Biochemist: The target is a bacterial 8-oxo-dGTP diphosphatase: MIDVAAGVIIHNGKILIARRKVPGFSDEMWEFPGGKIRTGETPEQCLVREIREELDMEVEVIGFIGESIYKYPNRTIRLLAYVVRWLDGEPRLKDHSAVSWVSPDALDKYEFAPADVPIVRLIVESTNILSPKKANN

The starting design is an 82-residue minibinder: SFTKEEQQRLIQILQEALEKKLNGEDEDWKALIREAGKKYSPEQVDRAFKLLFHEAKFDGYDKDPDFREAMREGVEFWFSLQ

Predicted complex (target, then binder):
Amino acid sequence: MIDVAAGVIIHNGKILIARRKVPGFSDEMWEFPGGKIRTGETPEQCLVREIREELDMEVEVIGFIGESIYKYPNRTIRLLAYVVRWLDGEPRLKDHSAVSWVSPDALDKYEFAPADVPIVRLIVESTNILSPKKANN
Amino acid sequence: SFTKEEQQRLIQILQEALEKKLNGEDEDWKALIREAGKKYSPEQVDRAFKLLFHEAKFDGYDKDPDFREAMREGVEFWFSLQ
Repeated sequence: MIDVAAGVIIHNGKILIARRKVPGFSDEMWEFPGGKIRTGETPEQCLVREIREELDMEVEVIGFIGESIYKYPNRTIRLLAYVVRWLDGEPRLKDHSAVSWVSPDALDKYEFAPADVPIVRLIVESTNILSPKKANN
Repeated sequence: SFTKEEQQRLIQILQEALEKKLNGEDEDWKALIREAGKKYSPEQVDRAFKLLFHEAKFDGYDKDPDFREAMREGVEFWFSLQ
């Protein structure tokens, strides 16, 4: 089982999604930035590293959303999804053909890689992901 | 119909083709892609190539220049059959 971290980067009520370049294709699937968690690395450290490497963004992990299990032919992926706050830097297109800031209710208009689809469901089911719950009873 | 198991099998066929290309087995890798096109629709093969590349991200091979070139050439050959 391979542990993978995925970052739901939030800013001004929207979520950053990215469309990865696939060699030879011009029509690629959307994903949440992230990658394989290295030995000795926390999921939070992984996300800070991966998002800096892929997008030149500095971020801070602020919460866990959930996990999902995705099975490939020869391995199983445990995807750990986190809310991350954008701190600094401008998104740069290195390994991606596009980035987009999308409201949670518009995510279903995008075709995501199969491993990322469960993250979309977790986001849609959590109405407070972008506006942390206030203690006002 | 096209099940998740059949999609996985198609991904494995394309992965084998790219491995043979990397090993210099030119006749074998083209034959595998051609046979995939006889059995599966263009949309299914396109998607399997994309999934193969996304899967490589989890192993860290998506940035390997030899793998990326094999991927590009495999896809270009596939498009030439269409």

How does it sit?

Structural biologist: Binder helix 3 supplies most contacts, reaching target R20, M29, Y72 and R75. Helices 3 and 4 meet the target's V22–F25 loop, while helix 1 touches target P73. All structures and binding effects here are computed and would need testing by experiment.

Biochemist: Taking that as the reference, do you estimate that the binder mutations E55T/F58S strengthen, weaken or preserve binding?

Structural biologist: They weaken it, by this estimate. Binder E55 pairs with target R75, and F58 nestles among target V4, Y72, I77 and A115. Neither replacement can be placed reliably, though small polar groups probably cannot fill that largely hydrophobic site.

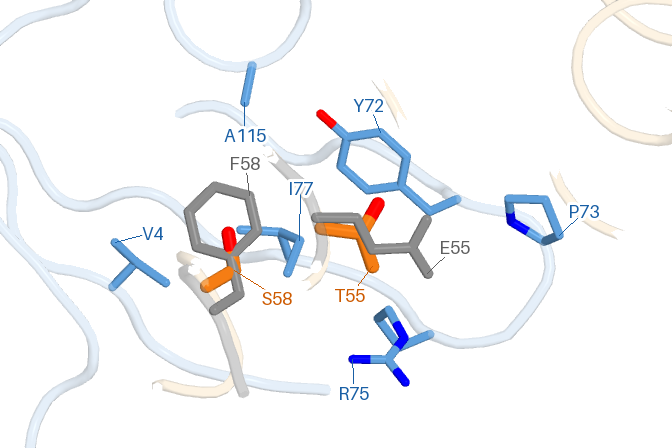
E55T/F58S near target V4, Y72, R75 and I77, with old side chains gray, new ones orange and target residues blue. Here and below, any dashes link polar atoms that lie close in one sampled model; the discussion ignores those that don't recur across predictions.

Biochemist: Does F53K/E55M show enhanced predicted affinity?

Structural biologist: No, comparable. Lysine keeps the phenylalanine's contact with target V22 and hydrogen-bonds to the K21 backbone, but sits near positively charged R20. Methionine gives up the salt bridge yet lies along target Y72 and R75. Gains and losses may cancel.

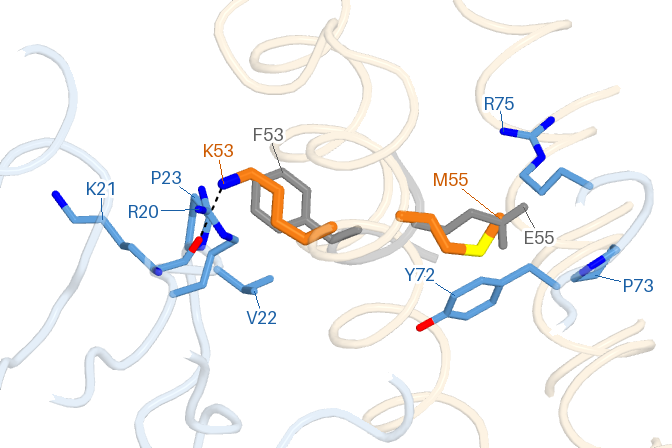
F53K/E55M near target R20, K21, V22, Y72 and R75.

Biochemist: Would R47S/F58Y be expected to bind less well than the reference?

Structural biologist: No, about as well. Serine loses the salt bridge to target E111, suggesting it is dispensable. Tyrosine loses target A115 but keeps a ring against V4, Y72 and I77.

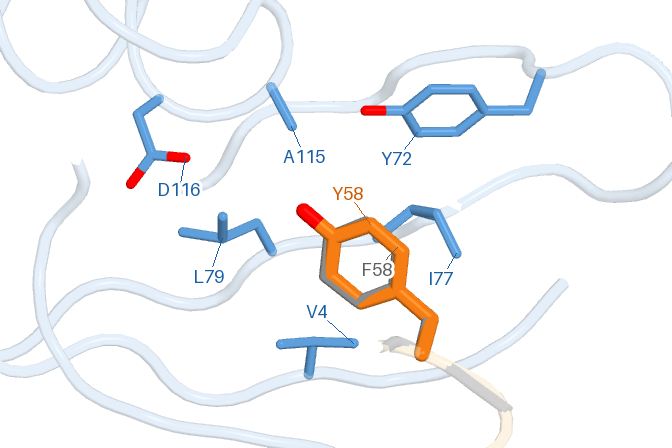
F58Y near target V4, Y72, I77 and A115.

Biochemist: Is L51A/R72M predicted to be the better binder?

Structural biologist: No, predicted comparable. Alanine on helix 3 loses target M29 but retains P114. Binder position 72 only grazes the target's P23 loop with either side chain, so it probably contributes little.

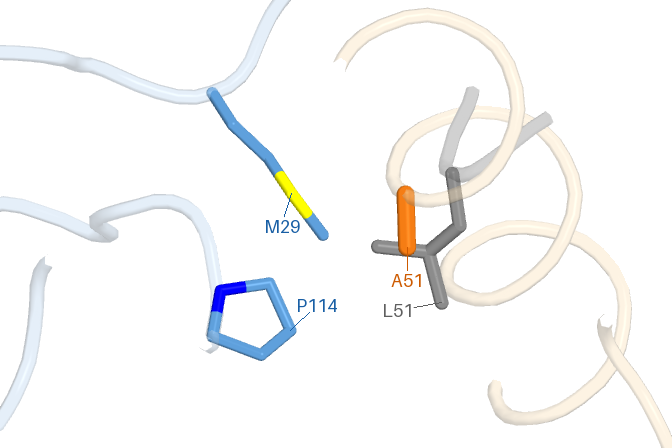
L51A near target M29 and P114.

Biochemist: Does Q12R/D46S compromise recognition of the target?

Structural biologist: No, predicted recognition improves, and this mutant becomes the reference. The new side chains keep the old partners, target P73 and F25 respectively. Meanwhile binder K4 reaches target Y70, I11 meets P73, and Q15 hydrogen-bonds to N74. Closer seating of helix 1 may explain the gain, but neither mutation can be credited alone.

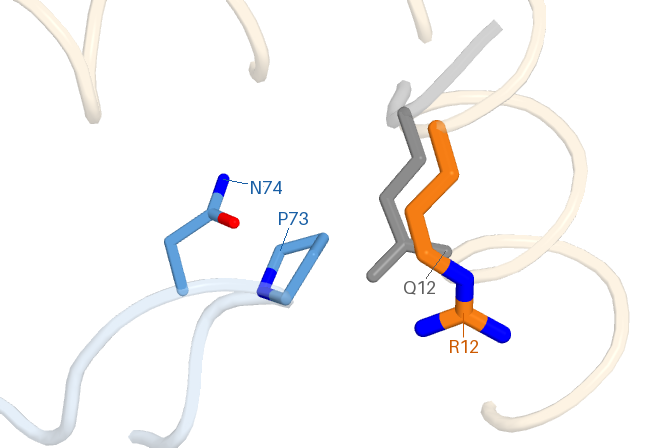
Q12R near target P73 and N74.

Biochemist: Is H54F deleterious to binding?

Structural biologist: No, it is predicted to be advantageous and carries forward. Histidine touches target M29 and A113; phenylalanine keeps both and adds R20. A larger, less polar ring plausibly fits better between methionine and the arginine's hydrocarbon stem.

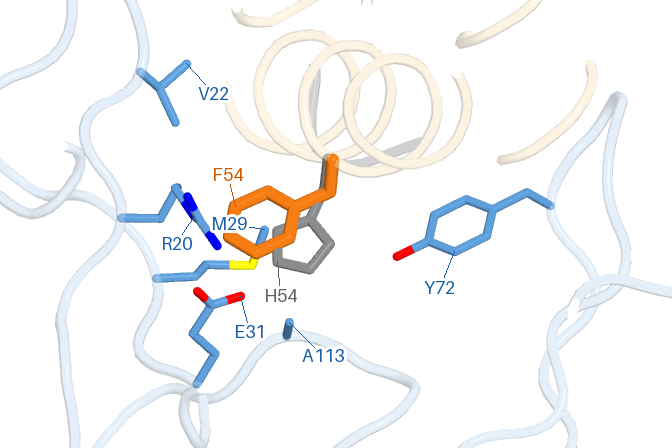
H54F near target R20, M29 and A113.

Biochemist: What is your estimate for Q8N/W78M: stronger, weaker or preserved binding?

Structural biologist: Stronger, by this estimate, giving a new reference. Asparagine stays against target P73 but drops glutamine's hydrogen bond to the K71 backbone. Tryptophan has no consistent partner, whereas flexible methionine reaches target F25. That added hydrophobic contact may help, though the mutations come together.

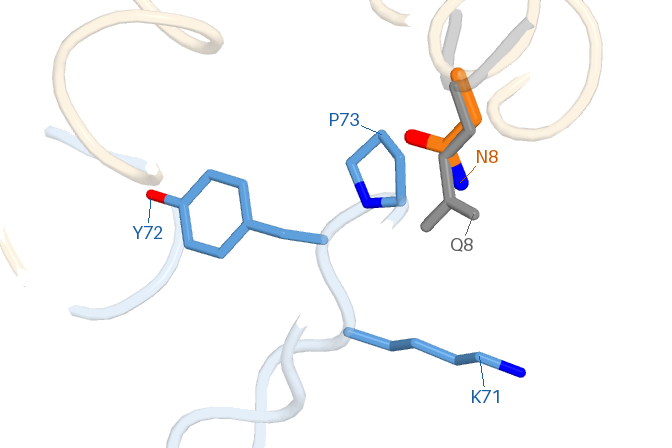
Q8N near target K71, Y72 and P73.

Biochemist: Does F53P enhance affinity over that reference?

Structural biologist: No, predicted affinity is greatly diminished. Phenylalanine covers target V22 and P23; proline reaches only V22. Lacking a backbone NH, proline probably also distorts helix 3, and binder E55 does lose its hydrogen bond to target N74.

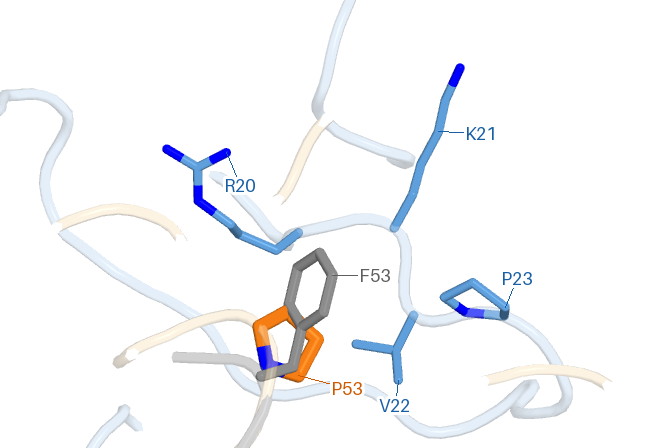
F53P near target V22 and P23.

Biochemist: Would M71F bind less well?

Structural biologist: No, about as well in the prediction. Methionine on helix 4 touches target P23, and phenylalanine adds V22 and F25. The contacts don't explain why this broader coverage brings no gain.

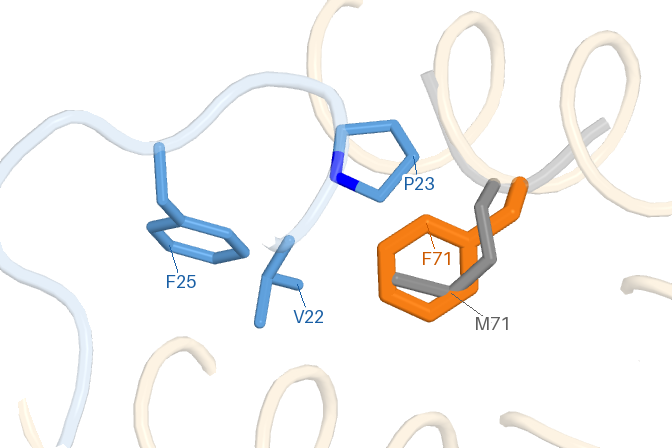
M71F near target V22, P23 and F25.

Biochemist: Is M71P predicted to be the better binder?

Structural biologist: No, predicted far worse. Proline trades target P23 for F25, and distant binder K4 loses target Y70 and K71. Since phenylalanine is tolerated here, I suspect a disturbed helix 4 that shifts the binder.

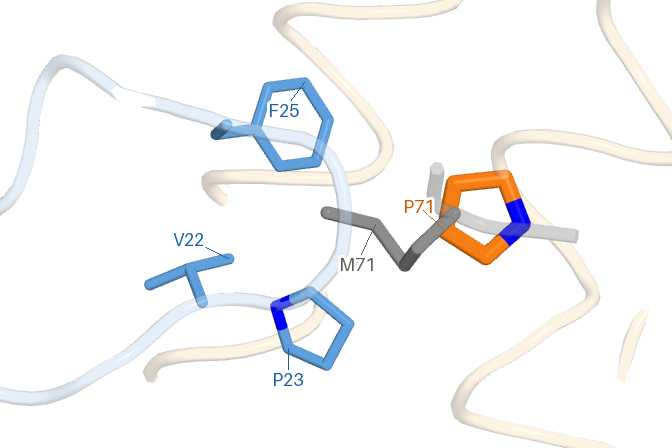
M71P near target P23 and F25.

Biochemist: Does E55D/K57R compromise recognition?

Structural biologist: Yes, severely, in the model. Shorter aspartate forms a salt bridge with target R75 but loses glutamate's hydrogen bonds to the N74 and R75 backbone. Arginine keeps lysine's salt bridge to target E31 and stays near like-charged R20, without nestling against it. Reach and shape seem important even with charge conserved, though either mutation could be responsible.

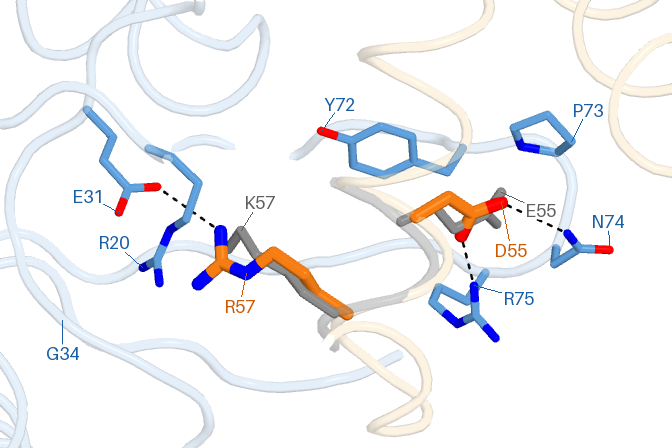
E55D/K57R near target R20, E31, N74 and R75.

Biochemist: Is R47M/V75L deleterious?

Structural biologist: Yes, strongly so, as computed. Methionine swaps the salt bridge with target E111 for contact with M29, while leucine keeps valine's partners, G24 and F25. Binder L51, F58 and M78 lose target M29, Y72 and F25 respectively. The earlier R47S mutant tolerates losing that bridge, so crowding by either new side chain seems likelier.

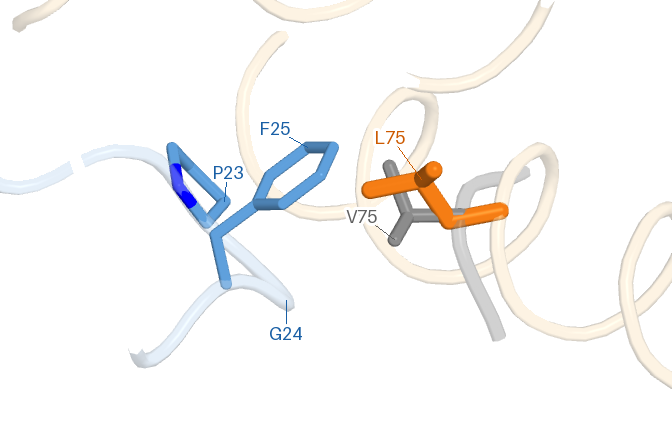
V75L near target G24 and F25.

Biochemist: Would you estimate that N8Q/F53E strengthens, weakens or preserves binding?

Structural biologist: It weakens it greatly, by this estimate. Glutamine regains the target K71 backbone as binder K4 loses it. Glutamate pairs with target R20 but gives up P23. Burying an acid may be costly, whereas the tolerated lysine has a longer hydrocarbon stem. However, position 8 also reverts, leaving the cause uncertain.

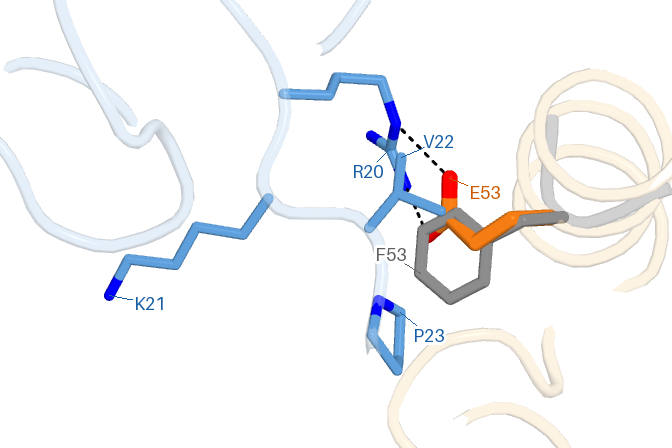
F53E near target R20, V22 and P23.

Biochemist: Does F79K show enhanced affinity?

Structural biologist: No, comparable by prediction. The ring's contact with target F25 gives way to a hydrogen bond with the G24 backbone, which may compensate.

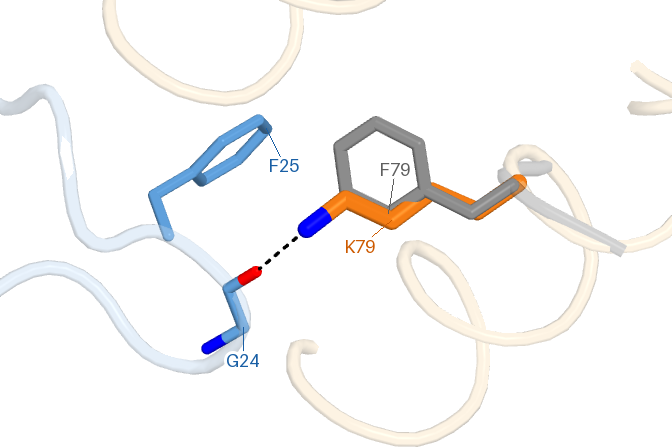
F79K near target G24 and F25.

Biochemist: Would F58L be expected to bind less well?

Structural biologist: No, about as well. Leucine keeps target I77, exchanges V4 and Y72 for I2 and R75, and its backbone hydrogen-bonds to K36. Binder F54 now touches target Y72. Hydrophobic bulk apparently suffices at position 58.

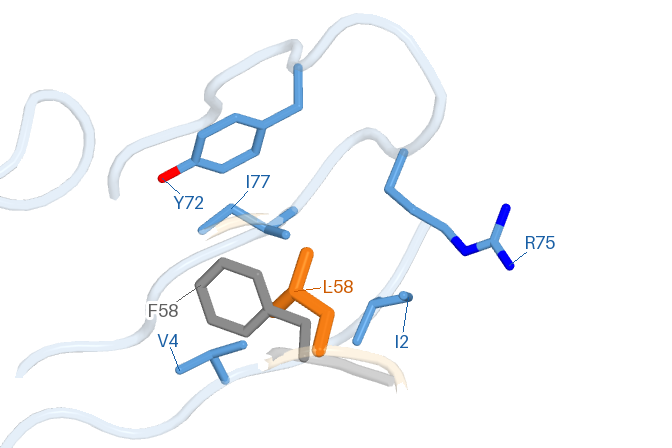
F58L near target I2, V4, Y72, R75 and I77.

Biochemist: Is K4R/F54L predicted to be the better binder?

Structural biologist: No, predicted worse. Arginine keeps target Y70 but loses lysine's hydrogen bond to the K71 backbone. Leucine retains target A113 but loses R20 and M29. That fits a preference for phenylalanine, although either loss could matter.

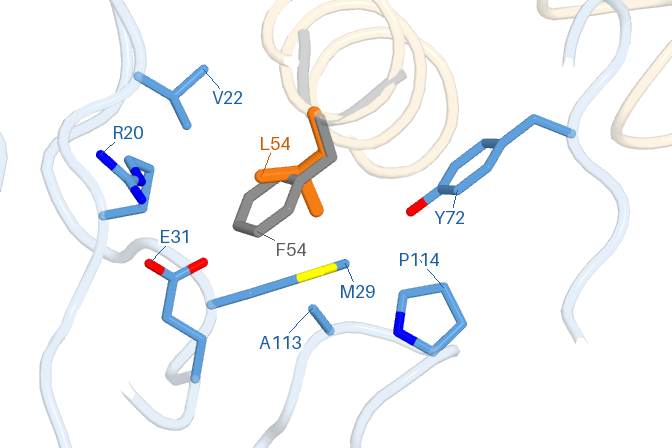
F54L near target R20, M29 and A113.

Biochemist: Which design comes out best overall?

Structural biologist: The one carrying Q8N/Q12R/D46S/H54F/W78M, predicted to bind far better than the start, with a confidently modelled interface: SFTKEEQNRLIRILQEALEKKLNGEDEDWKALIREAGKKYSPEQVSRAFKLLFFEAKFDGYDKDPDFREAMREGVEFMFSLQ

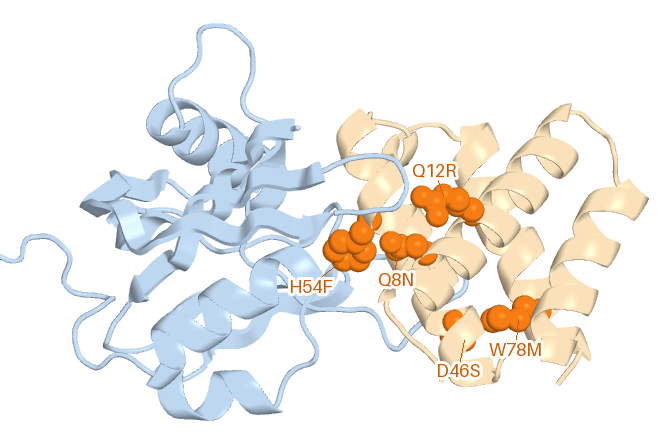
The final complex, with the target pale blue, the binder pale orange and side chains differing from the start as orange spheres.

Biochemist: What does this target want from a binder?

Structural biologist: The predictions favor an intact helix 3 with phenylalanine at 54, against target R20, M29 and A113, and a bulky hydrophobic residue at 58, beside target I77. Position 55 seems to need reach toward target Y72 and R75, from glutamate or methionine. Binder F53 covers target V22 and P23, and K57 pairs with target E31.

They also favor helix 1 lying along target Y70–N74, using K4, N8, I11, R12 and Q15, and binder S46, F49, V75 and M78 surrounding target F25. Binder positions 51, 72 and 79 look more forgiving.

Avoid proline at binder positions 53 and 71. On the less certain evidence of paired mutations, be wary of shortening 55 or 58, an acid at 53, arginine at 57, and the R47M/V75L and K4R/F54L combinations. A new salt bridge or extra contact does not by itself ensure better predicted binding.